The target was a DUF664 domain-containing protein from Paenibacillus.

Target sequence: MKTTHHALEMIRFHKWANLTMIQHVKELPAEMYRREVISSFPTLAEGLAHIYKVDRTWFMIMQGTGMADAMNETGSLQTDMRDLSLADLESAFEALSDDIYDFLVRQDDLDAILTLDNPYAGIRDVKLSELALQIVNHGTYHRGNLSAMLRQMGHASVMTELALYWYVK

Starting minibinder sequence: MPDLSPDDREALEGFRFEADMQAGAGDDVDFSIALVQFHLQRADGEIRAKLEALLRILREVQADEERRRRQ

Structure prediction before any mutation:
Amino acid sequence: MKTTHHALEMIRFHKWANLTMIQHVKELPAEMYRREVISSFPTLAEGLAHIYKVDRTWFMIMQGTGMADAMNETGSLQTDMRDLSLADLESAFEALSDDIYDFLVRQDDLDAILTLDNPYAGIRDVKLSELALQIVNHGTYHRGNLSAMLRQMGHASVMTELALYWYVK
Amino acid sequence: MPDLSPDDREALEGFRFEADMQAGAGDDVDFSIALVQFHLQRADGEIRAKLEALLRILREVQADEERRRRQ
Repeated sequence: MKTTHHALEMIRFHKWANLTMIQHVKELPAEMYRREVISSFPTLAEGLAHIYKVDRTWFMIMQGTGMADAMNETGSLQTDMRDLSLADLESAFEALSDDIYDFLVRQDDLDAILTLDNPYAGIRDVKLSELALQIVNHGTYHRGNLSAMLRQMGHASVMTELALYWYVK
Repeated sequence: MPDLSPDDREALEGFRFEADMQAGAGDDVDFSIALVQFHLQRADGEIRAKLEALLRILREVQADEERRRRQ
């Protein structure tokens, strides 16, 4: 068995957690996906689309796109992904997660430095592995929001914690 | 929405994306103000000037939203 970098395993967790959330939503009454609630996002669709947009944006940055350019290129992406059927969104998440993993596994050094030029926070050097962990952390943050929204809608929270992933991987 | 100059609107729209990236809060003016203030603690030069201008714009948006809520 080959040893893998922790960032690669965390990206696999991220994929599993997102697809597990999506599978749970697919089992709800169909109208729940776009039902409006007063919460962090107006709908489950908006929240999932947001995770996708930010994942795509960081992935562009990982591949060398400047932060301002990546932000501009993904400006309408959340709306586009929100408007997809849940099945099409699921396929999009699966493809994006696989692309991120395939990109990272091919890198010679996952701790290689990238320079970020955030137009509001300034210049900062980060490791490629730190960007991968940011993708995972951001997704986990918002799946917490989605779980709270599910409870507001009268439905069970979904099990997407990292420790649970240890038993299914 | 208050009546903003084209430059002010562009600056606001760009910052909404940054707030969105942090916490999905691009349309939350109170969060955006707090985020600008967070960055101002460390900013200097042109970035500081940009953030100060954004703070002014965001307070105008906040005031406009409060007026709309009252009537």

Every statement about binding here traces back to a prediction, with structures and outcomes alike computed rather than measured.

The first mutant put leucine in place of both Phe17, in the binder's first helix, and His39, in its second. Predicted binding was essentially unchanged, so the starting design remained the parent. Phe17 had rested against target Lys53, Thr57 and Met71, whereas the smaller leucine kept only Met71. Leu39 added target Tyr120 to an existing contact with Ala121, so losses and additions may have balanced.

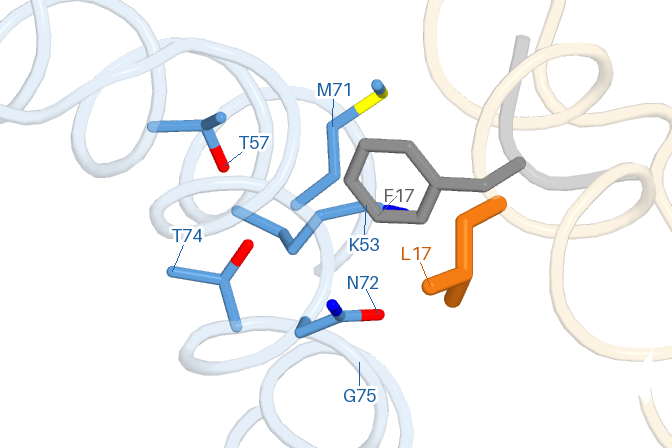
Leucine (orange) in place of binder Phe17 (gray), with target residues in blue, including Lys53, Thr57 and Met71. Only one of the repeated predictions is pictured each time, with dashes for its possible hydrogen bonds; a bond that most other predictions lack is treated as absent in the text.

Glutamate in place of Phe15, with tryptophan in place of Leu54 in the third helix, brought a large predicted loss. Both original side chains had lain against target Tyr120, and the mutant could not be placed reliably on the target. Added charge or bulk may have spoiled the hydrophobic surroundings of that ring.

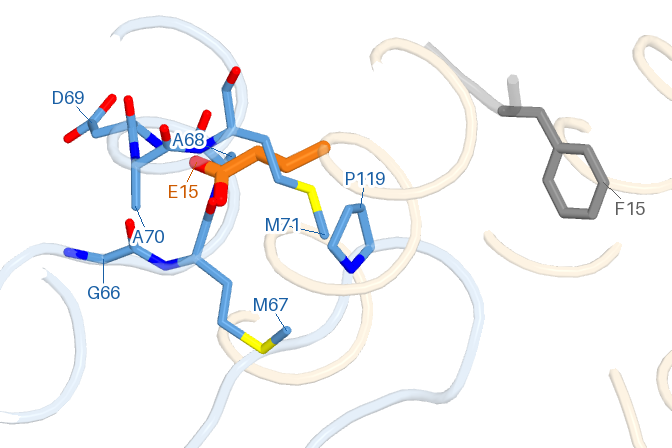
Glutamate in place of binder Phe15, overlaid on the parent's pose near target Met67, Met71 and Pro119.

Lysine in place of Glu18 and isoleucine in place of Leu51 also gave a large predicted loss. Glu18 had hydrogen-bonded to target Asn118 and leaned on Tyr120, which binder Leu51 only grazed. No dependable binding arrangement emerged. Charge reversal was a plausible cause, though the substitutions were not separated.

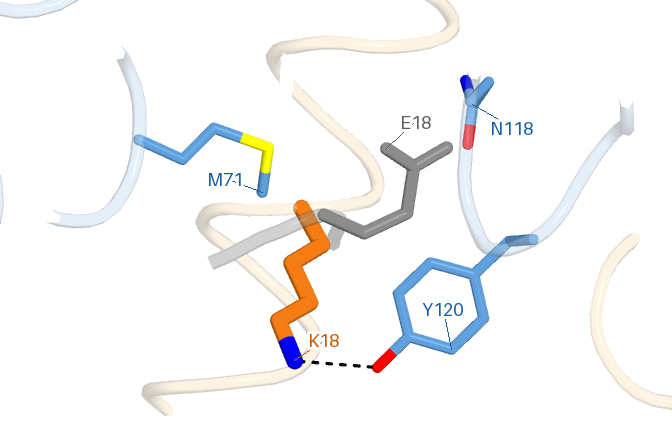
Lysine in place of binder Glu18, beside target Met71, Asn118 and Tyr120.

With tyrosine in place of Glu18, the predicted gain was large, and this mutant became the parent. Tyr18 preserved the hydrogen bond to target Asn118 and the contact with Tyr120, while adding packing against Met67, Met71 and Asn118. An aromatic ring bearing a hydroxyl apparently suited this patch, where methionines lay beside a polar amide.

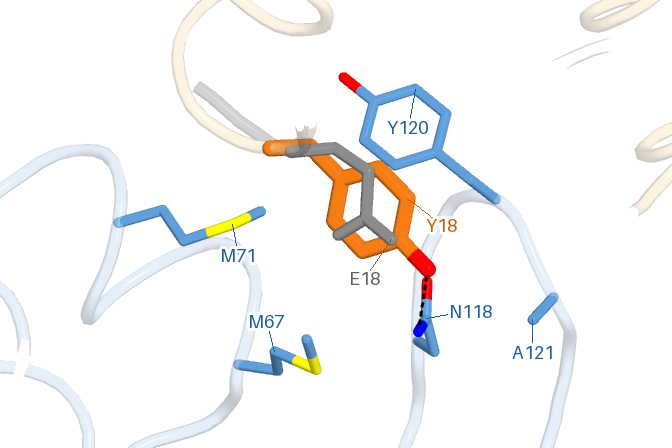
Tyrosine in place of binder Glu18, among target Met67, Met71, Asn118 and Tyr120.

Next came aspartate in place of Gly14 and tyrosine in place of Gln22, both in the first helix. They produced a predicted gain and were carried forward. The contacts did not explain it: position 14 lost its backbone hydrogen bond to target Tyr120, and Tyr22 merely brushed target Met67, Asn118, His138 and His142, where glutamine had brushed His138.

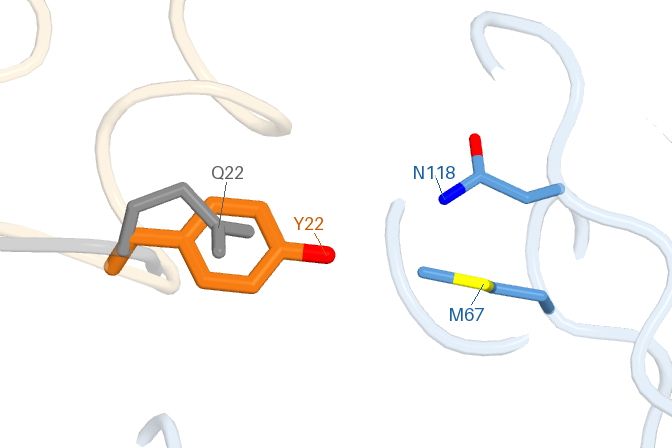
Tyrosine in place of binder Gln22, near target Met67 and Asn118.

Tyrosine in place of Asp20, paired with serine in place of Gly24 in the loop after the first helix, caused a large predicted loss. Asp20 had formed a salt bridge with target Lys53, and Gly24 had sat lightly against target Phe41 and His50. The mutant yielded no trustworthy complex, perhaps because it removed the charge pair, crowded the loop, or both.

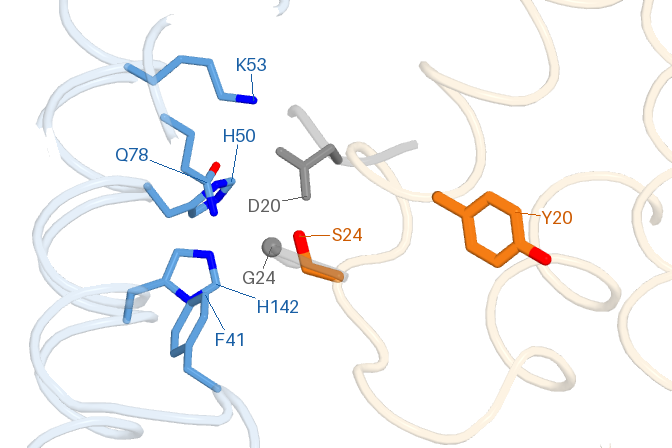
Tyrosine in place of binder Asp20 and serine in place of Gly24, overlaid on the parent's pose near target Phe41, His50 and Lys53.

For lysine in place of Phe17 and leucine in place of Tyr18, the result was a predicted loss. Lys17 kept target Met71 and exchanged a contact with Gly75 for a hydrogen bond to Asn72. Leu18 no longer reached target Met67 and had no hydroxyl to offer Asn118, which may have contributed.

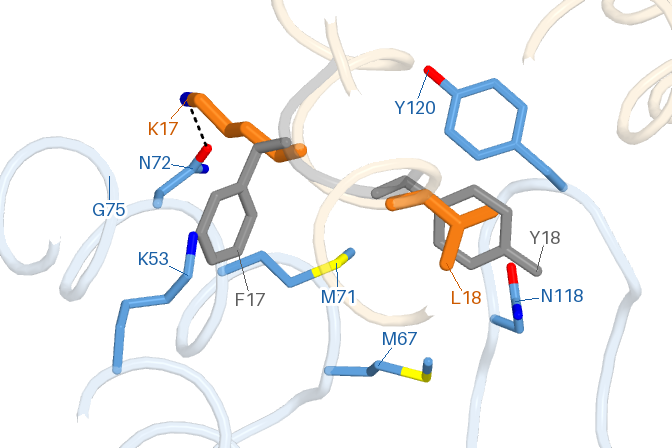
Leucine in place of binder Tyr18 and lysine in place of Phe17, with target Met67, Met71, Asn72 and Asn118.

Phenylalanine in place of Tyr22 and glutamate in place of Ala23 yielded a predicted gain, making this mutant the parent. Both positions had previously made only glancing contacts. Now the backbone of Phe22 hydrogen-bonded to target His142, while the longer, polar Glu23 lay against target Tyr141 and hydrogen-bonded to it. Together they seemed to secure the end of the first helix.

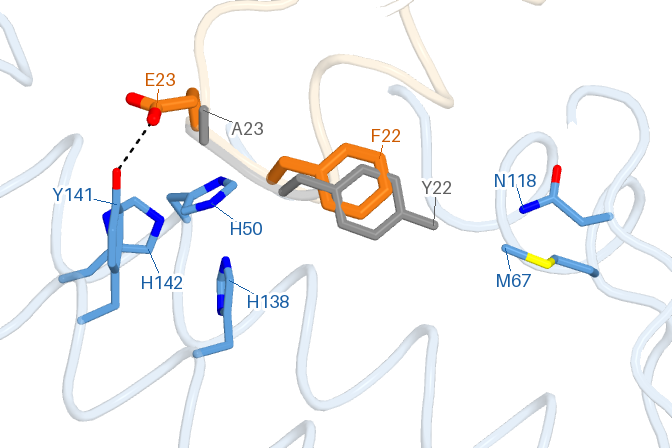
Glutamate in place of binder Ala23 and phenylalanine in place of Tyr22, near target His138, Tyr141 and His142.

Asparagine in place of Met21, on its own, led to a predicted loss. From the first helix, methionine had nestled against target Val54, Thr57, Trp58 and Met71, with a backbone hydrogen bond to His138. Asparagine retained only Val54 and was probably too short and polar for this largely hydrophobic pocket.

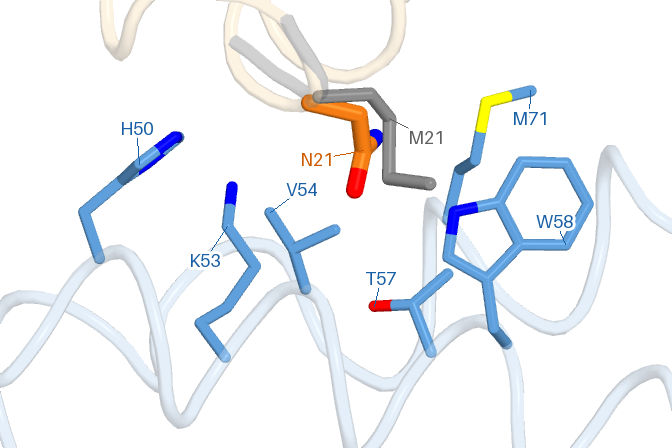
Asparagine in place of binder Met21, among target Val54, Thr57, Trp58 and Met71.

A mutant with serine in place of Gly24 and tyrosine in place of Leu51 showed a large predicted loss. Ser24 traded a backbone hydrogen bond to target His50 for contacts with Phe41 and Gln78. Tyr51 stayed against target Tyr120 and hydrogen-bonded to its backbone, but binder Tyr18 lost target Met67 and Asn118. The new contacts apparently came at the expense of more useful ones.

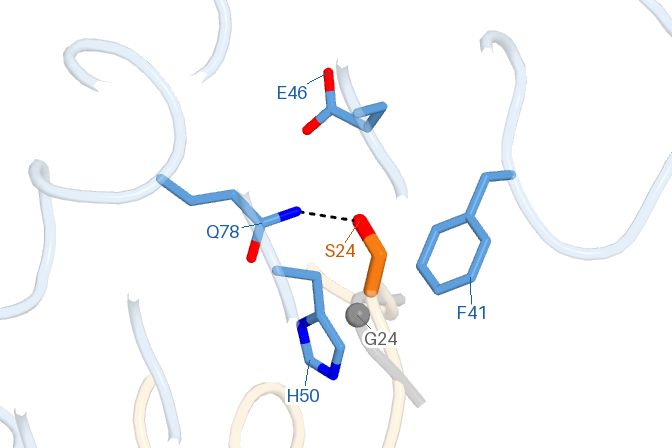
Serine in place of binder Gly24, near target Phe41, His50 and Gln78.

Glutamine in place of Phe17 left predicted binding about level, and the parent was kept. The ring had lain across target Met71, Asn72 and Gly75, which glutamine only skimmed. As with leucine earlier, giving up the ring cost little, suggesting that its packing was not central to the interface.

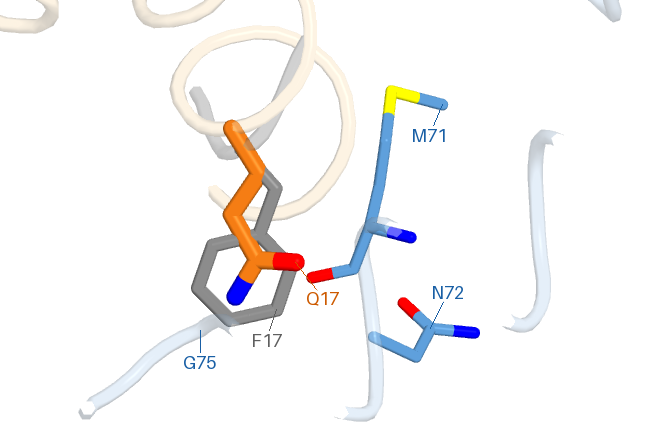
Glutamine in place of binder Phe17, beside target Met71, Asn72 and Gly75.

Glutamine in place of Glu23 was then combined with tryptophan in place of Leu51, and the predicted loss was large. Gln23 preserved the interactions with target Tyr141, and Trp51 added a hydrogen bond to the backbone of target Tyr120. As in the mutant carrying Tyr51, binder Tyr18 let go of target Met67 and Asn118. The repetition suggested that a bulky ring at 51 disturbed the fit, although neither mutant isolated it.

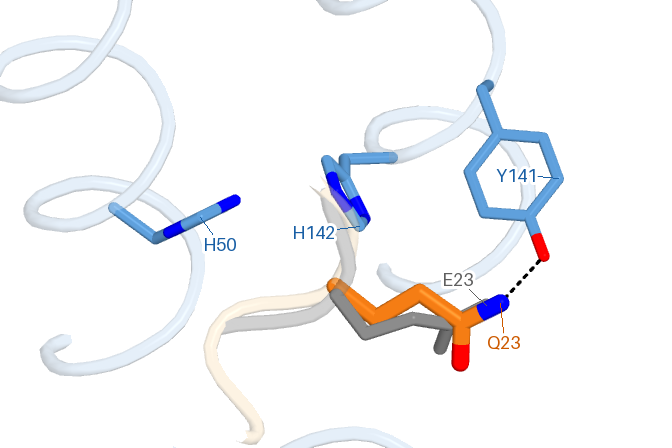
Glutamine in place of binder Glu23, near target His50, Tyr141 and His142.

With glutamine in place of Tyr18 and isoleucine in place of His39, a large predicted loss followed. Tyr18 had spanned target Met67, Met71, Asn118 and Tyr120, whereas His39 had hardly reached target Tyr120 and Ala121. The mutant found no reliable position on the target. Removing the ring was a likely factor, but the substitution in the second helix could also have contributed.

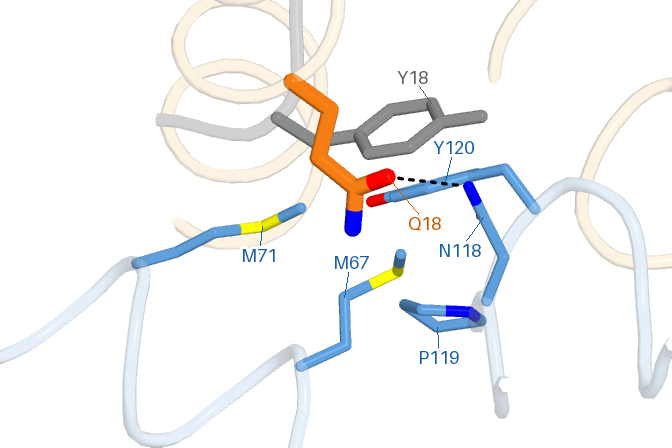
Glutamine in place of binder Tyr18, among target Met67, Met71, Asn118 and Tyr120.

Phenylalanine in place of Asp14, together with threonine in place of Ile47 in the third helix, resulted in a large predicted loss. Where aspartate had made only faint contacts, Phe14 pressed against target Ala68, Met71, Pro119 and Tyr120. The smaller, polar Thr47 gave up most of isoleucine's contact with target Tyr120. Binder Phe15 also lost its backbone hydrogen bond to that residue, and Tyr18 lost target Met67, so the added packing may have displaced better interactions.

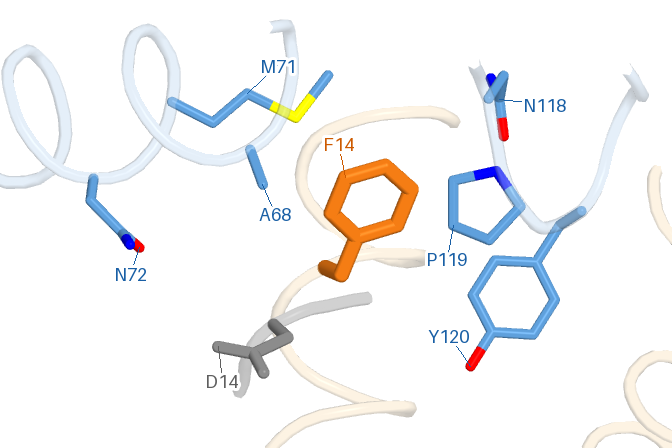
Phenylalanine in place of binder Asp14, with target Ala68, Met71, Pro119 and Tyr120.

Leucine in place of Phe15 and tyrosine in place of Phe17 gave a predicted loss. Both positions kept their partners, target Tyr120 for the former and Met71, Asn72 and Gly75 for the latter, so their own contacts offered no explanation. Elsewhere, binder Met21 lost target Val54 and binder Ile47 lost target Tyr120, hinting at a shift in how the helices sat.

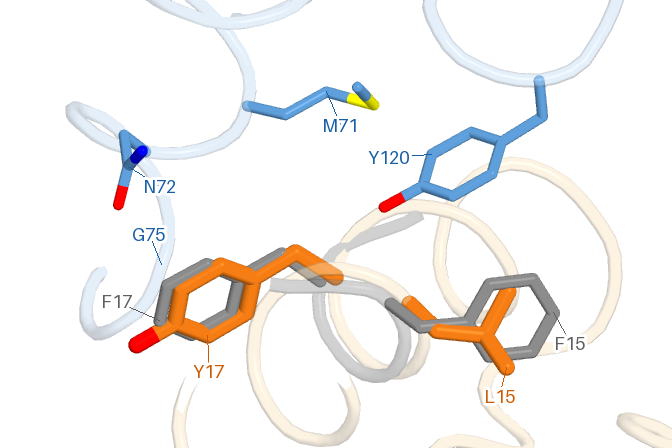
Tyrosine in place of binder Phe17 and leucine in place of Phe15, near target Met71, Asn72, Gly75 and Tyr120.

Glutamate in place of Asp30, in the second helix, made no appreciable difference to predicted binding and was not retained. Neither side chain touched the target consistently, and the charge was preserved.

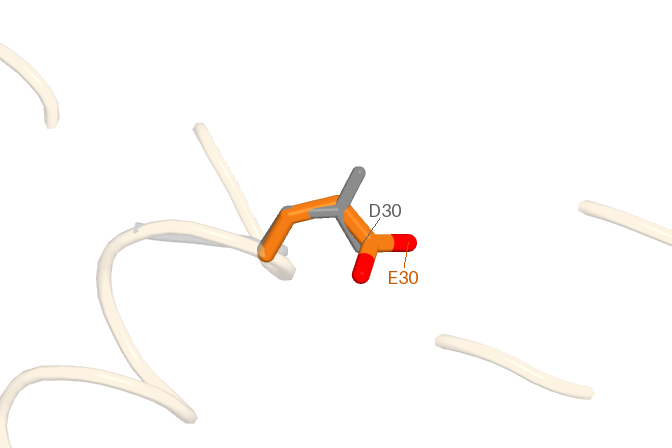
Glutamate in place of binder Asp30, with no target residue close enough to be drawn.

The best design overall carried aspartate in place of Gly14, tyrosine in place of Glu18, phenylalanine in place of Gln22 and glutamate in place of Ala23. Its predicted gain over the starting design was large, and its interface was modelled with confidence.

Final minibinder sequence: MPDLSPDDREALEDFRFYADMFEGAGDDVDFSIALVQFHLQRADGEIRAKLEALLRILREVQADEERRRRQ

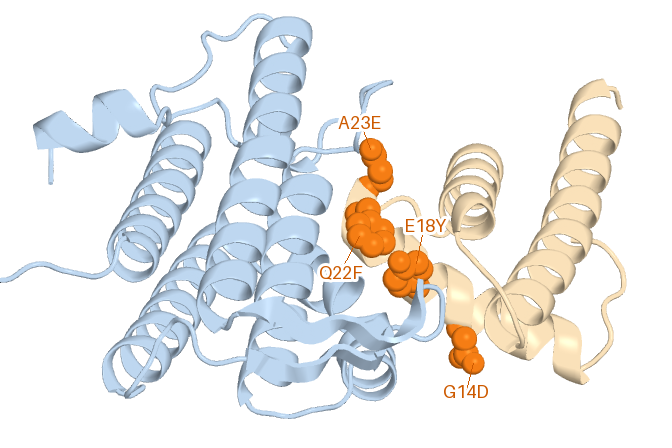
The whole final complex, with the target pale blue, the binder pale orange and the side chains that differ from the start as orange spheres.

Against this target, the predictions favored an interface carried mainly by the binder's first helix. The clearest preferences, each supported by a single substitution, were tyrosine at 18, to lie against target Met67 and Met71 while hydrogen-bonding to Asn118, and a long hydrophobic side chain at 21 for the pocket around target Val54 and Trp58. Phenylalanine at 22 and glutamate at 23, beside target His142 and Tyr141, were favored as a pair. The best model also surrounded target Tyr120 with nonpolar surface from binder Phe15, Ile47, Leu51 and Leu54, joined by Lys50, and kept an acid at 20 opposite target Lys53 and a glycine at 24.

Binder position 17 tolerated leucine or glutamine, and position 30 either acid. The predictions disfavored a short polar residue at 21. With less certainty, since these substitutions came in pairs, they also argued against lysine, leucine or glutamine at 18, serine at 24, replacing Phe15 or Ile47, and bulky rings at 14, 20, 51 or 54.